# Antibody Fv swaps against a Vibrio EscE/YscE/SsaE co-chaperone

The target was an EscE/YscE/SsaE family type III secretion system needle protein co-chaperone from Vibrio.

Target sequence: MSNTNKFDELIKDQENWISQLSNSLSNLKKYKSGELSCSEEHFNRIKQEHHNLAKAVSAISERINNVR

Starting Fv, numbered sequentially along each chain: VH: QVQLVQSGAEVKKPGASVKVSCKASGYTFDYLAVSWVRQAPGQGIEWMGWINSLIDETNYAQKVQGRVTMTTDRSTSTAYMDLRSLRSDDTAVYYCARINLREVTSLSAGGGMDVWGQGTTVTVSS VL: DVVMTQSPLSLPVTLGQPASISCRSSQSLLDDNGNNNLNWFQQRPGQSPRRLIYKASNRSSGVPDRFSGSGSGTDFTLKISRVEAEDVGFYYCMQSYHSPGTFGGGTKVEIK

The two are predicted to dock like this:
């Protein structure tokens, strides 16, 4: 895979993870406002998922930084 | 073509440990996400856990918590499952299966398991 | 743990006829993004499982279009529109939304 292809794939991955992180934040806002309701277990899972999505964005950012 | 190739069959005595390897080939990513399951003779499929090297997270089934360690070696694209303090009811075929991170919409939900290893038979007998 | 209940446990089928397998989850598999995190796997005799369906209704690459999945929330169905001899084996549903992931007990499909 060429360096151009590696970069394009990393950008595609980052677009996916940022989109998912944004959606996750939107849902957190809806639970806080009461627009959506959920169990404590579900809310904890949503918070953990948000944390993991941030880690994925960070991991892809590091790889983008290393492309020559 | 994406493949998962597992280590060979093992025969162990109760109390021993086994470490099964799962080498991924045919893709260019330097991270690996893998689920481990097992299937006892004549029985269904039991989930054991997963490891995701993109986010450095693991998750183990409660039944094996404390006896299992899952790791990856990113440089060789290999995942490992180390099961300790073996009992006769650990006799099973052990499978690794890829979690395709490009298909998932949630990192905690899993999904995927789109490519499976050939299986590793572990027999625990005295 | 989320319990996955398949029915029937044994499904004798006639070649060329439709077949249907039910899978029910003790908790909803619908995530906040509208995806149903239910997967279907086929295990032919002596082989590793292979994925047929993911996210309840999406066929995996290389899976014939005679296989289809449907359902939402807690109630899901795998259908084979015309059973072929190669479809003999075990079928498992699996939820991948709640931790830990859990499998149904399996459905044995055999030609009668």
């Amino acid at each position: 895979m060429s360096n151009t292809n590696k970069f394009d794939e990393l950008i595609k991955d980052q677009e996916n993870w940022i989109s998912q992180l944004s959606n996750s934040l939107s849902n957190l806002k809806k639970y806080k406002s009461g627009e959506l309701s959920c169990s404590e277990e579900h809310f904890n899972r949503i918070k953990q998922e948000h944390h993991n999505l941030a880690k994925a964005v960070s991991a892809i950012s590091e790889r983008i930084n290393n492309v020559r | 073509q994406v493949q998962l190739v597992q280590s060979g069959a093992e025969v162990k005595k109760p109390g021993a440990s086994v470490k099964v390897s799962c080498k991924a080939s045919g893709y260019t990513f330097d991270y690996l996400a893998v689920s481990w399951v097992r299937q006892a003779p004549g029985q269904g499929i039991e989930w054991m856990g997963w490891i995701n090297s993109l986010i450095d997270e693991t998750n183990y089934a409660q039944k094996v918590q404390g006896r299992v360690t899952m790791t990856t070696d990113r440089s060789t694209s290999t995942a490992y499952m180390d099961l300790r303090s073996l009992r006769s009811d650990d006799t099973a075929v052990y499978y690794c299966a890829r979690i395709n991170l490009r298909e998932v919409t949630s990192l905690s939900a899993g999904g995927g398991m789109d490519v499976w290893g050939q299986g590793t038979t572990v027999t625990v007998s005295s | 743990d989320v319990v996955m209940t398949q029915s029937p446990l044994s499904l004798p089928v006639t070649l060329g006829q439709p077949a249907s397998i039910s899978c029910r989850s003790s908790q909803s598999l619908l995530d906040d993004n509208g995806n149903n995190n239910l997967n279907w796997f086929q295990q032919r005799p002596g082989q590793s499982p292979r994925r047929l369906i993911y996210k309840a209704s999406n066929r995996s690459s290389g899976v014939p279009d005679r296989f289809s999945g449907s359902g939402s929330g807690t109630d899901f169905t795998l259908k084979i529109s015309r059973v072929e001899a190669e479809d003999v084996g075990f079928y498992y549903c699996m939820q991948s939304y709640h931790s830990p992931g859990t499998f149904g007990g399996g459905t044995k499909v055999e030609i009668k």

All structures and effects came from comparing computed models of the complex, and none was measured.

## Round 1

Let's talk about VH F29Y + VH A109G, in CDR-H1 and CDR-H3, where neither old residue had steady contact with the target. The pair was predicted to help binding, and the variant became the parent sequence.

VH Y29 only grazed target D13, and VH G109 stayed out of contact. Elsewhere, target R45 gained a hydrogen bond from VH S106 and a backbone hydrogen bond with VL Y97. The benefit may have come from loop positioning, and neither swap could be credited alone.

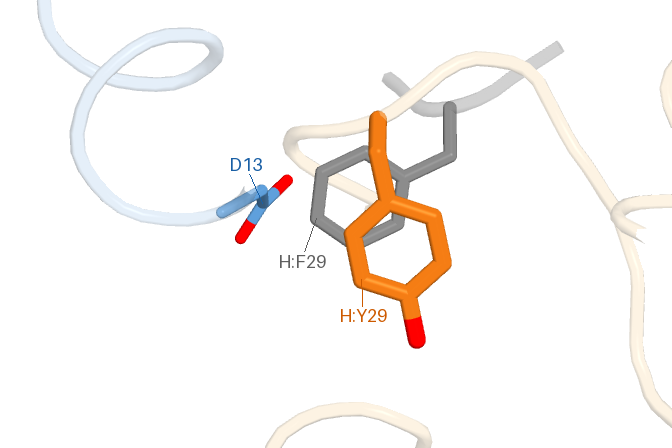
VH F29Y near target D13, with the old side chain gray, the new one orange and target residues blue. Dashes in these pictures mark polar contacts in a single prediction; a bond that most other predictions lack is treated as absent in the text.

## Round 2

VL D32E lengthened a CDR-L1 aspartate that hydrogen-bonded to target Y31 and H42. The variant's predicted affinity came out about even with the parent sequence, which was kept.

The glutamate lay against target N27 and I46 instead. VL N33 and VL Y97 gained hydrogen bonds to target N23 and H42, while VH S106 lost its bond to target R45. These changes probably offset one another.

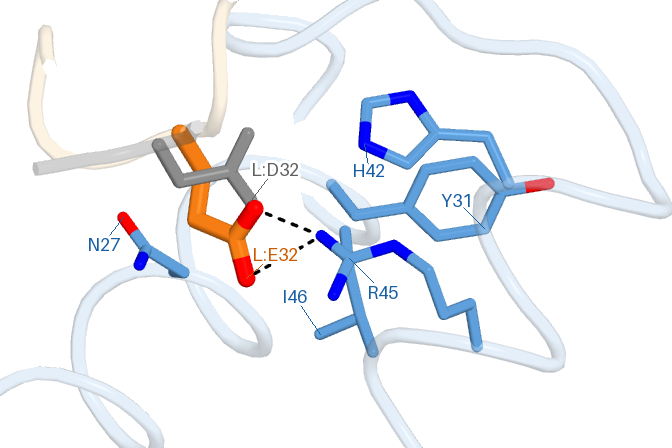
VL D32E with target N27, Y31, H42, R45 and I46.

## Round 3

Consider VH T105S, at a CDR-H3 threonine that only brushed target Q20. It left modelled binding essentially alone and was not adopted.

Serine lightly touched target Q20 and E49, and VH S108 lost its backbone hydrogen bond to E49. Threonine's methyl group apparently contributed little.

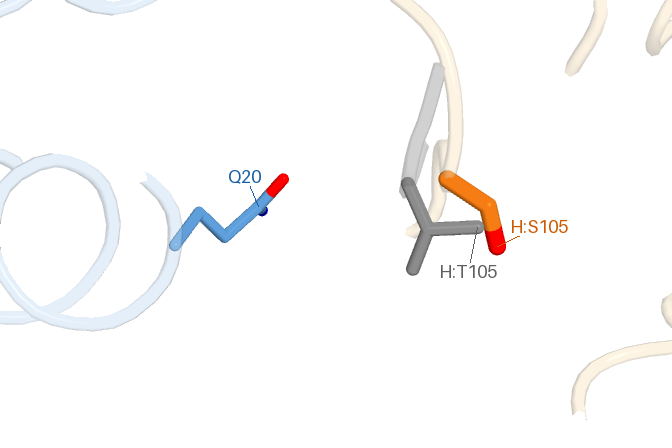
VH T105S beside target Q20.

## Round 4

VL D32G removed the side chain from the aspartate bonded to target Y31 and H42. The prediction was a regression from the parent sequence, and the swap was dropped.

Glycine made no steady contact, and both VH S106 and VL Y97 lost their hold on target R45. Since glutamate had been tolerated, the position seemed to need a side chain that reached the target. Glycine may also have loosened the loop.

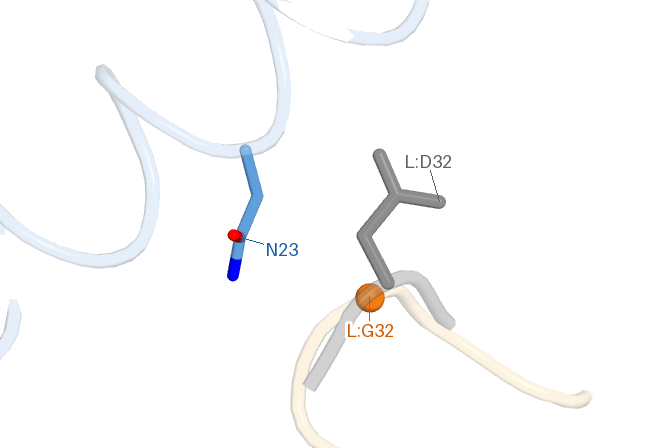
VL D32G near target N23, with the old binder laid onto the new pose.

## Round 5

VH T28D added a negative charge at a CDR-H1 position without steady target contact. The resulting binder was expected to grip about as firmly as the parent sequence, which stayed.

The aspartate sat near the like-charged target E9, and the hydrogen bonds from VH S106 and VL Y97 to target R45 disappeared. Those bonds evidently did not decide the outcome by themselves.

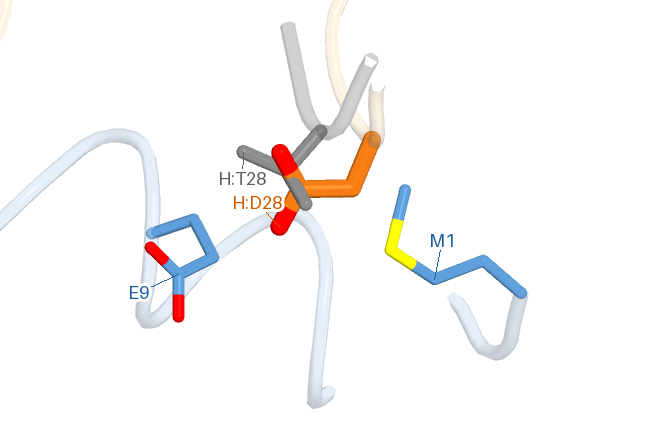
VH T28D with target M1 and E9.

## Round 6

Next came VH R102K, at a CDR-H3 arginine that formed salt bridges with target E9 and D13. It made no real difference to predicted binding and was set aside.

Lysine kept the bridge to D13 but not to E9, suggesting that a positive charge reaching D13 was sufficient.

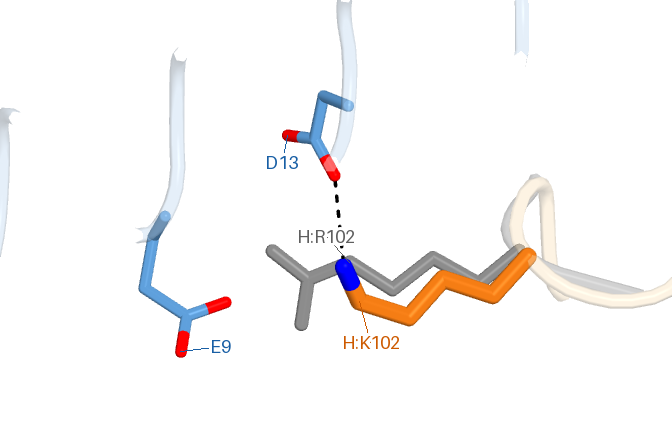
VH R102K facing target E9 and D13.

## Round 7

VL Y97W enlarged a CDR-L3 tyrosine that rested against target R45 and shared a backbone hydrogen bond with it. Computed affinity came out level, so the parent sequence stood.

Tryptophan preserved both interactions. Either aromatic ring could lie along an arginine, and the larger one apparently added nothing useful.

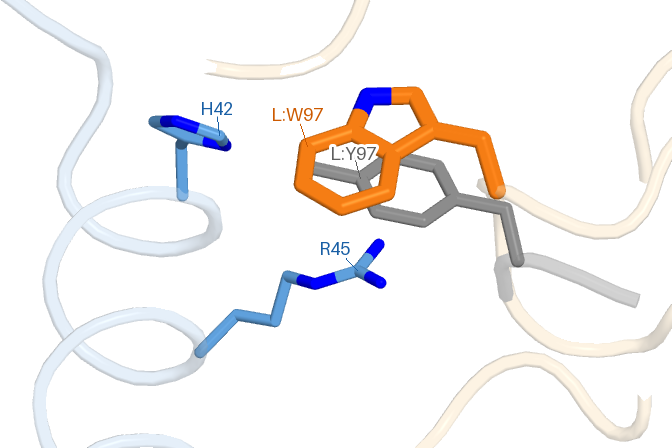
VL Y97W with target H42 and R45.

## Round 8

Consider VH S108I, at a CDR-H3 serine with side-chain and backbone hydrogen bonds to target E49. It improved modelled binding and entered the parent sequence.

Isoleucine gave up those bonds and nestled against target R45, Q48 and E49, while neighboring VH L107 gained a backbone hydrogen bond to target N52. These polar target side chains have hydrocarbon stems, and covering them was probably worth more than serine's bonds, for which water competes.

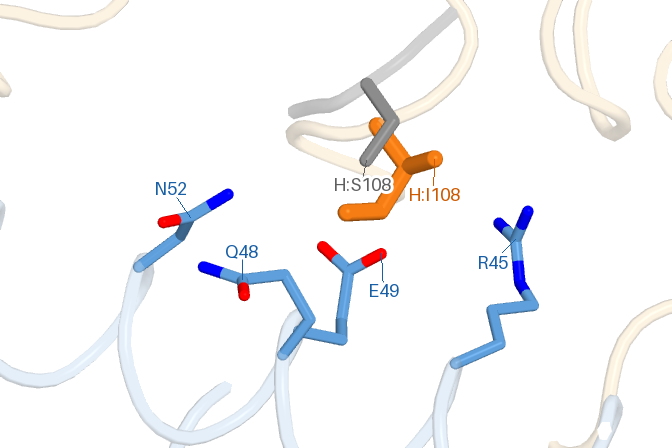
VH S108I among target R45, Q48, E49 and N52.

## Round 9

VH I55E charged a CDR-H2 position where isoleucine lay against target N52, K55 and A56, with a backbone hydrogen bond to K55. The prediction was a large regression, and the swap was rejected.

Glutamate still touched K55 and A56 and bonded to the A56 backbone, but it lost N52 and formed no salt bridge with K55. VH L54 left target W17, and VH L107 lost its backbone bonds to target E49 and N52. Putting a charge into this snug patch likely unsettled both loops.

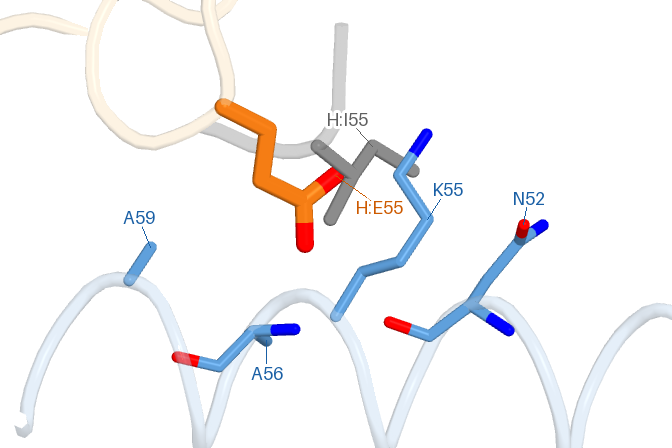
VH I55E with target N52, K55, A56 and A59.

## Round 10

VH V104G + VH S106L changed a CDR-H3 valine with a backbone hydrogen bond to target Q20 and a serine bonded to target R45 and E49. This binder was predicted to grip less firmly than the parent sequence and was discarded.

Glycine only skimmed target N16 and Q20, and leucine scarcely reached R45. VH L107 lost its backbone bonds and its packing against target N52. Either glycine's flexibility or leucine's bulk and missing hydroxyl could have disturbed the loop.

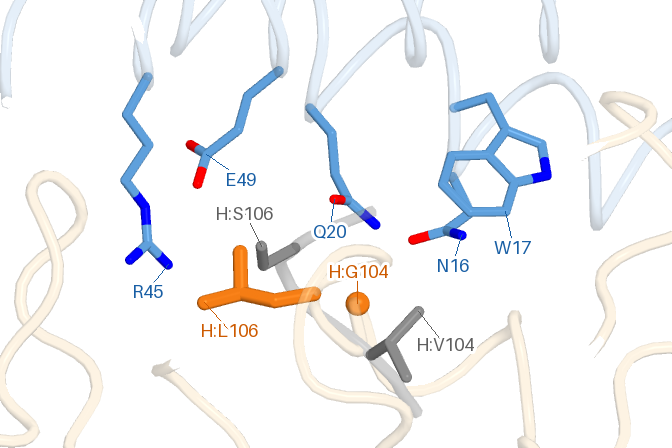
VH V104G + VH S106L with target N16, W17, Q20, R45 and E49.

## Round 11

Let's turn to VH L101M + VH S106K, in CDR-H3. The leucine leaned on target W17, and the serine bonded to target R45 and E49. The pair badly hurt predicted binding and was not kept.

Methionine still met W17. Lysine touched E49 but brought its positive charge close to R45, and VH I108 lost contact with both. Repulsion and crowding by lysine were plausible causes, although methionine could not be cleared.

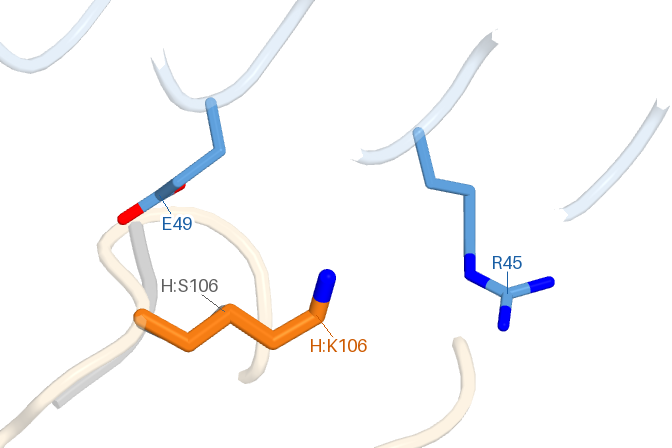
VH S106K between target R45 and E49.

## Round 12

VH L54F + VH I108S replaced a CDR-H2 leucine touching target W17, A56 and A59 and the isoleucine covering target R45, Q48 and E49. Predicted affinity came out far behind the parent sequence, which was retained.

Phenylalanine kept leucine's partners and added target I60. Serine bonded to E49 again, but the packing was gone, as was the backbone bond from VH L107 to target N52. Undoing round 8 probably explained at least part of the loss, leaving phenylalanine's effect unknown.

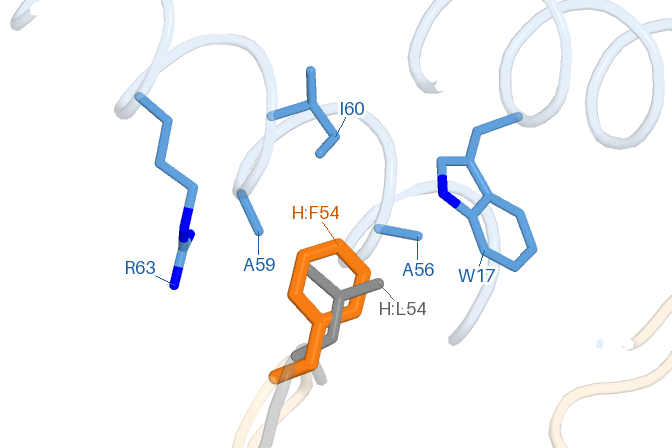
VH L54F with target W17, A56, A59, I60 and R63.

## Round 13

Consider VL Y97L, which removed the aromatic ring from the residue packed and backbone-bonded to target R45. Modelled binding hardly moved, and the parent sequence remained.

Leucine kept the packing without the bond. VL H98 gained a hydrogen bond to R45 as VH S106 lost its own. A sizeable nonpolar side chain seemed to serve as well as a ring.

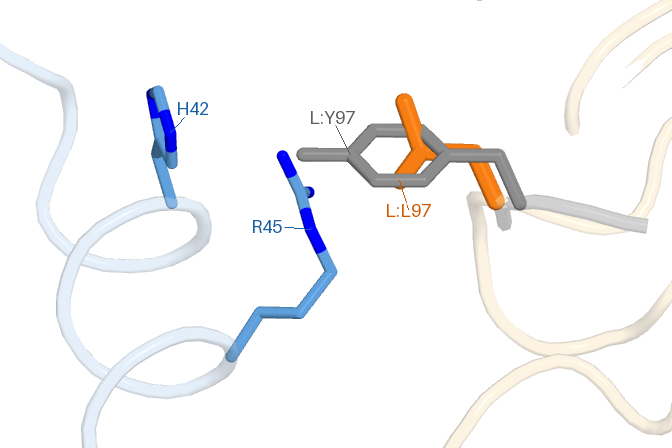
VL Y97L beside target H42 and R45.

## Round 14

VH I55T + VH L101M altered the isoleucine against target N52, K55 and A56 and the leucine against target W17. The model showed a steep regression, so neither swap was kept.

Threonine lost N52 and the backbone bond to K55, and VH L107 came away from target N52 and L53. Methionine kept W17 and added a backbone bond to target N16. As in round 9, a more polar VH residue 55 may have weakened the shared packing. However, VH L101M had also accompanied the drop in round 11 and remained a suspect.

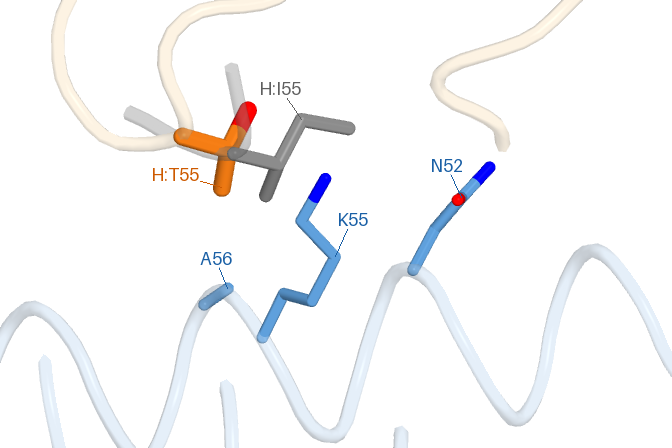
VH I55T with target N52, K55 and A56.

## Round 15

VL N37Q lengthened a CDR-L1 asparagine that had no steady target contact. It yielded a binder expected to grip more firmly, which became the parent sequence.

Glutamine made no steady contact either. In the other chain, VH D30 gained a salt bridge with target K6 and packed against target R63, while VH Y31 bonded to the backbone of target A59 and VH L54 left A59. The effect was presumably indirect, and the contacts did not reveal its route.

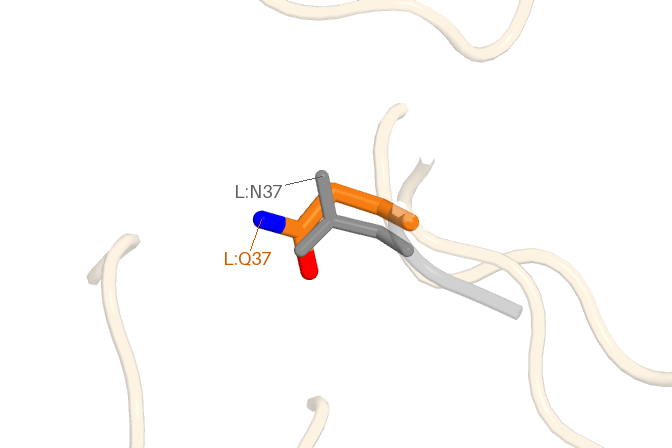
VL N37Q, with no target residue close enough to be drawn.

## Round 16

Let's talk about VH L54I + VL Y97L. The leucine now touched target W17, A56 and I60, and the tyrosine still held target R45. The pair sharply weakened predicted binding and was abandoned.

VH I54 retained only I60, and VL L97 made just glancing contact with R45. The new salt bridge and hydrogen bond from round 15 vanished too. Because VL Y97L alone had been neutral in an earlier parent sequence, suspicion fell on isoleucine, whose branch near the backbone may have kept it from W17.

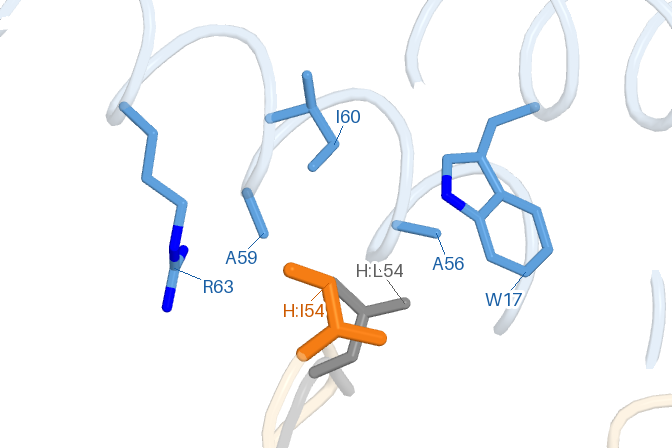
VH L54I with target W17, A56, A59, I60 and R63.

## Round 17

VH I108S, this time alone, replaced the isoleucine covering target R45, Q48 and E49. Its computed affinity fell far behind the parent sequence, and isoleucine stayed.

Serine hydrogen-bonded to E49 but lost the packing. VH S106 lost its bond to R45, and the links from VH D30 to target K6 and VH Y31 to the target A59 backbone broke. This supported the inference that nonpolar bulk here steadied the wider interface.

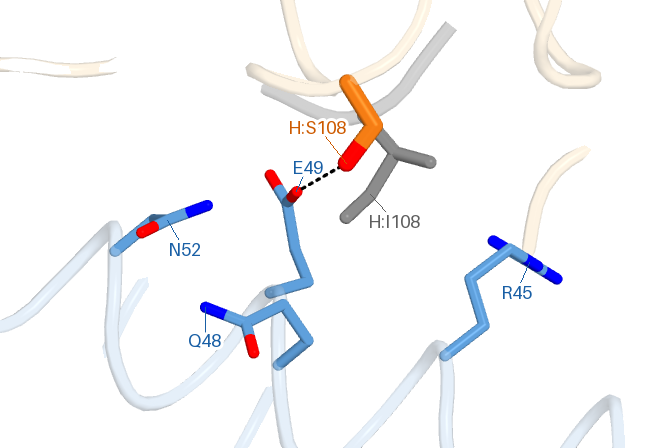
VH I108S with target R45, Q48, E49 and N52.

## Round 18

Consider VH Y31F + VL D32F. The CDR-H1 tyrosine touched target A59 and R63 and bonded to the A59 backbone, while the aspartate touched target N27 and bonded to target H42. Predicted binding was little changed, and the parent sequence was kept.

VH F31 packed against target A59, I60 and R63, and VL F32 against target L36, H42 and I46. Nonpolar contact may have compensated for the lost hydrogen bonds, or the swaps may have had opposing effects.

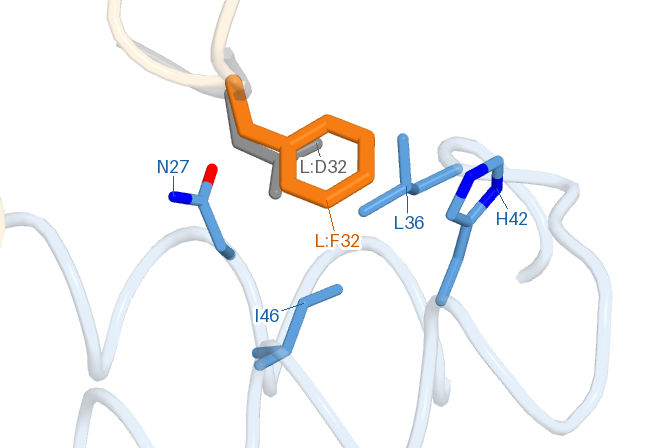
VL D32F with target N27, L36, H42 and I46.

## The resulting design

The best design came from round 15 and carried VH F29Y + VH S108I + VH A109G + VL N37Q. It was predicted to bind far better than the starting Fv, with a confidently modelled interface.

Final sequence: VH: QVQLVQSGAEVKKPGASVKVSCKASGYTYDYLAVSWVRQAPGQGIEWMGWINSLIDETNYAQKVQGRVTMTTDRSTSTAYMDLRSLRSDDTAVYYCARINLREVTSLIGGGGMDVWGQGTTVTVSS VL: DVVMTQSPLSLPVTLGQPASISCRSSQSLLDDNGNNQLNWFQQRPGQSPRRLIYKASNRSSGVPDRFSGSGSGTDFTLKISRVEAEDVGFYYCMQSYHSPGTFGGGTKVEIK

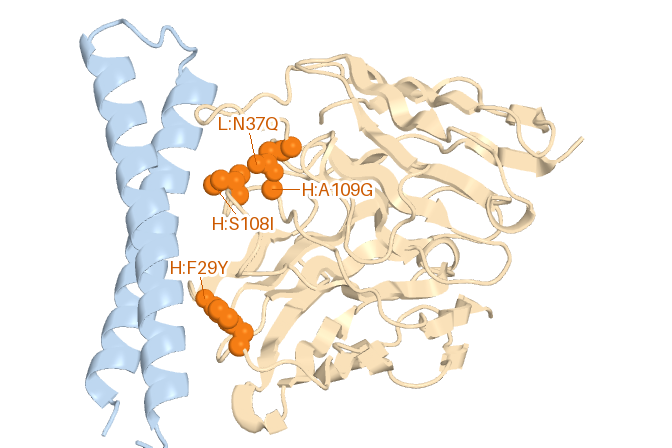
The whole final complex, with the target pale blue, the binder pale orange and side chains that differ from the start as orange spheres.

## What the predictions favored

The predictions favored nonpolar packing along the target's helices. VH L54, L101 and L107 gathered around target W17, VH I55 covered target N52, K55 and A56, and VH I108 covered target R45, Q48 and E49. The best-supported preferences were isoleucine over serine at VH 108 and over glutamate at VH 55.

Polar contacts surrounded this packing. VH D30 paired with target K6 and R63, VH E57 with target K55, and either arginine or lysine at VH 102 with target D13. The small VH S106 fitted between target R45 and E49. VL 97 accepted tyrosine, tryptophan or leucine against R45, while VL 32 tolerated varied side chains but suffered with glycine. Glutamine was favored at VL 37 despite lying outside the interface.

The predictions also argued against VH L54I, I55T, L101M, V104G, S106L and S106K, though these were tried only in pairs and their individual costs remained uncertain.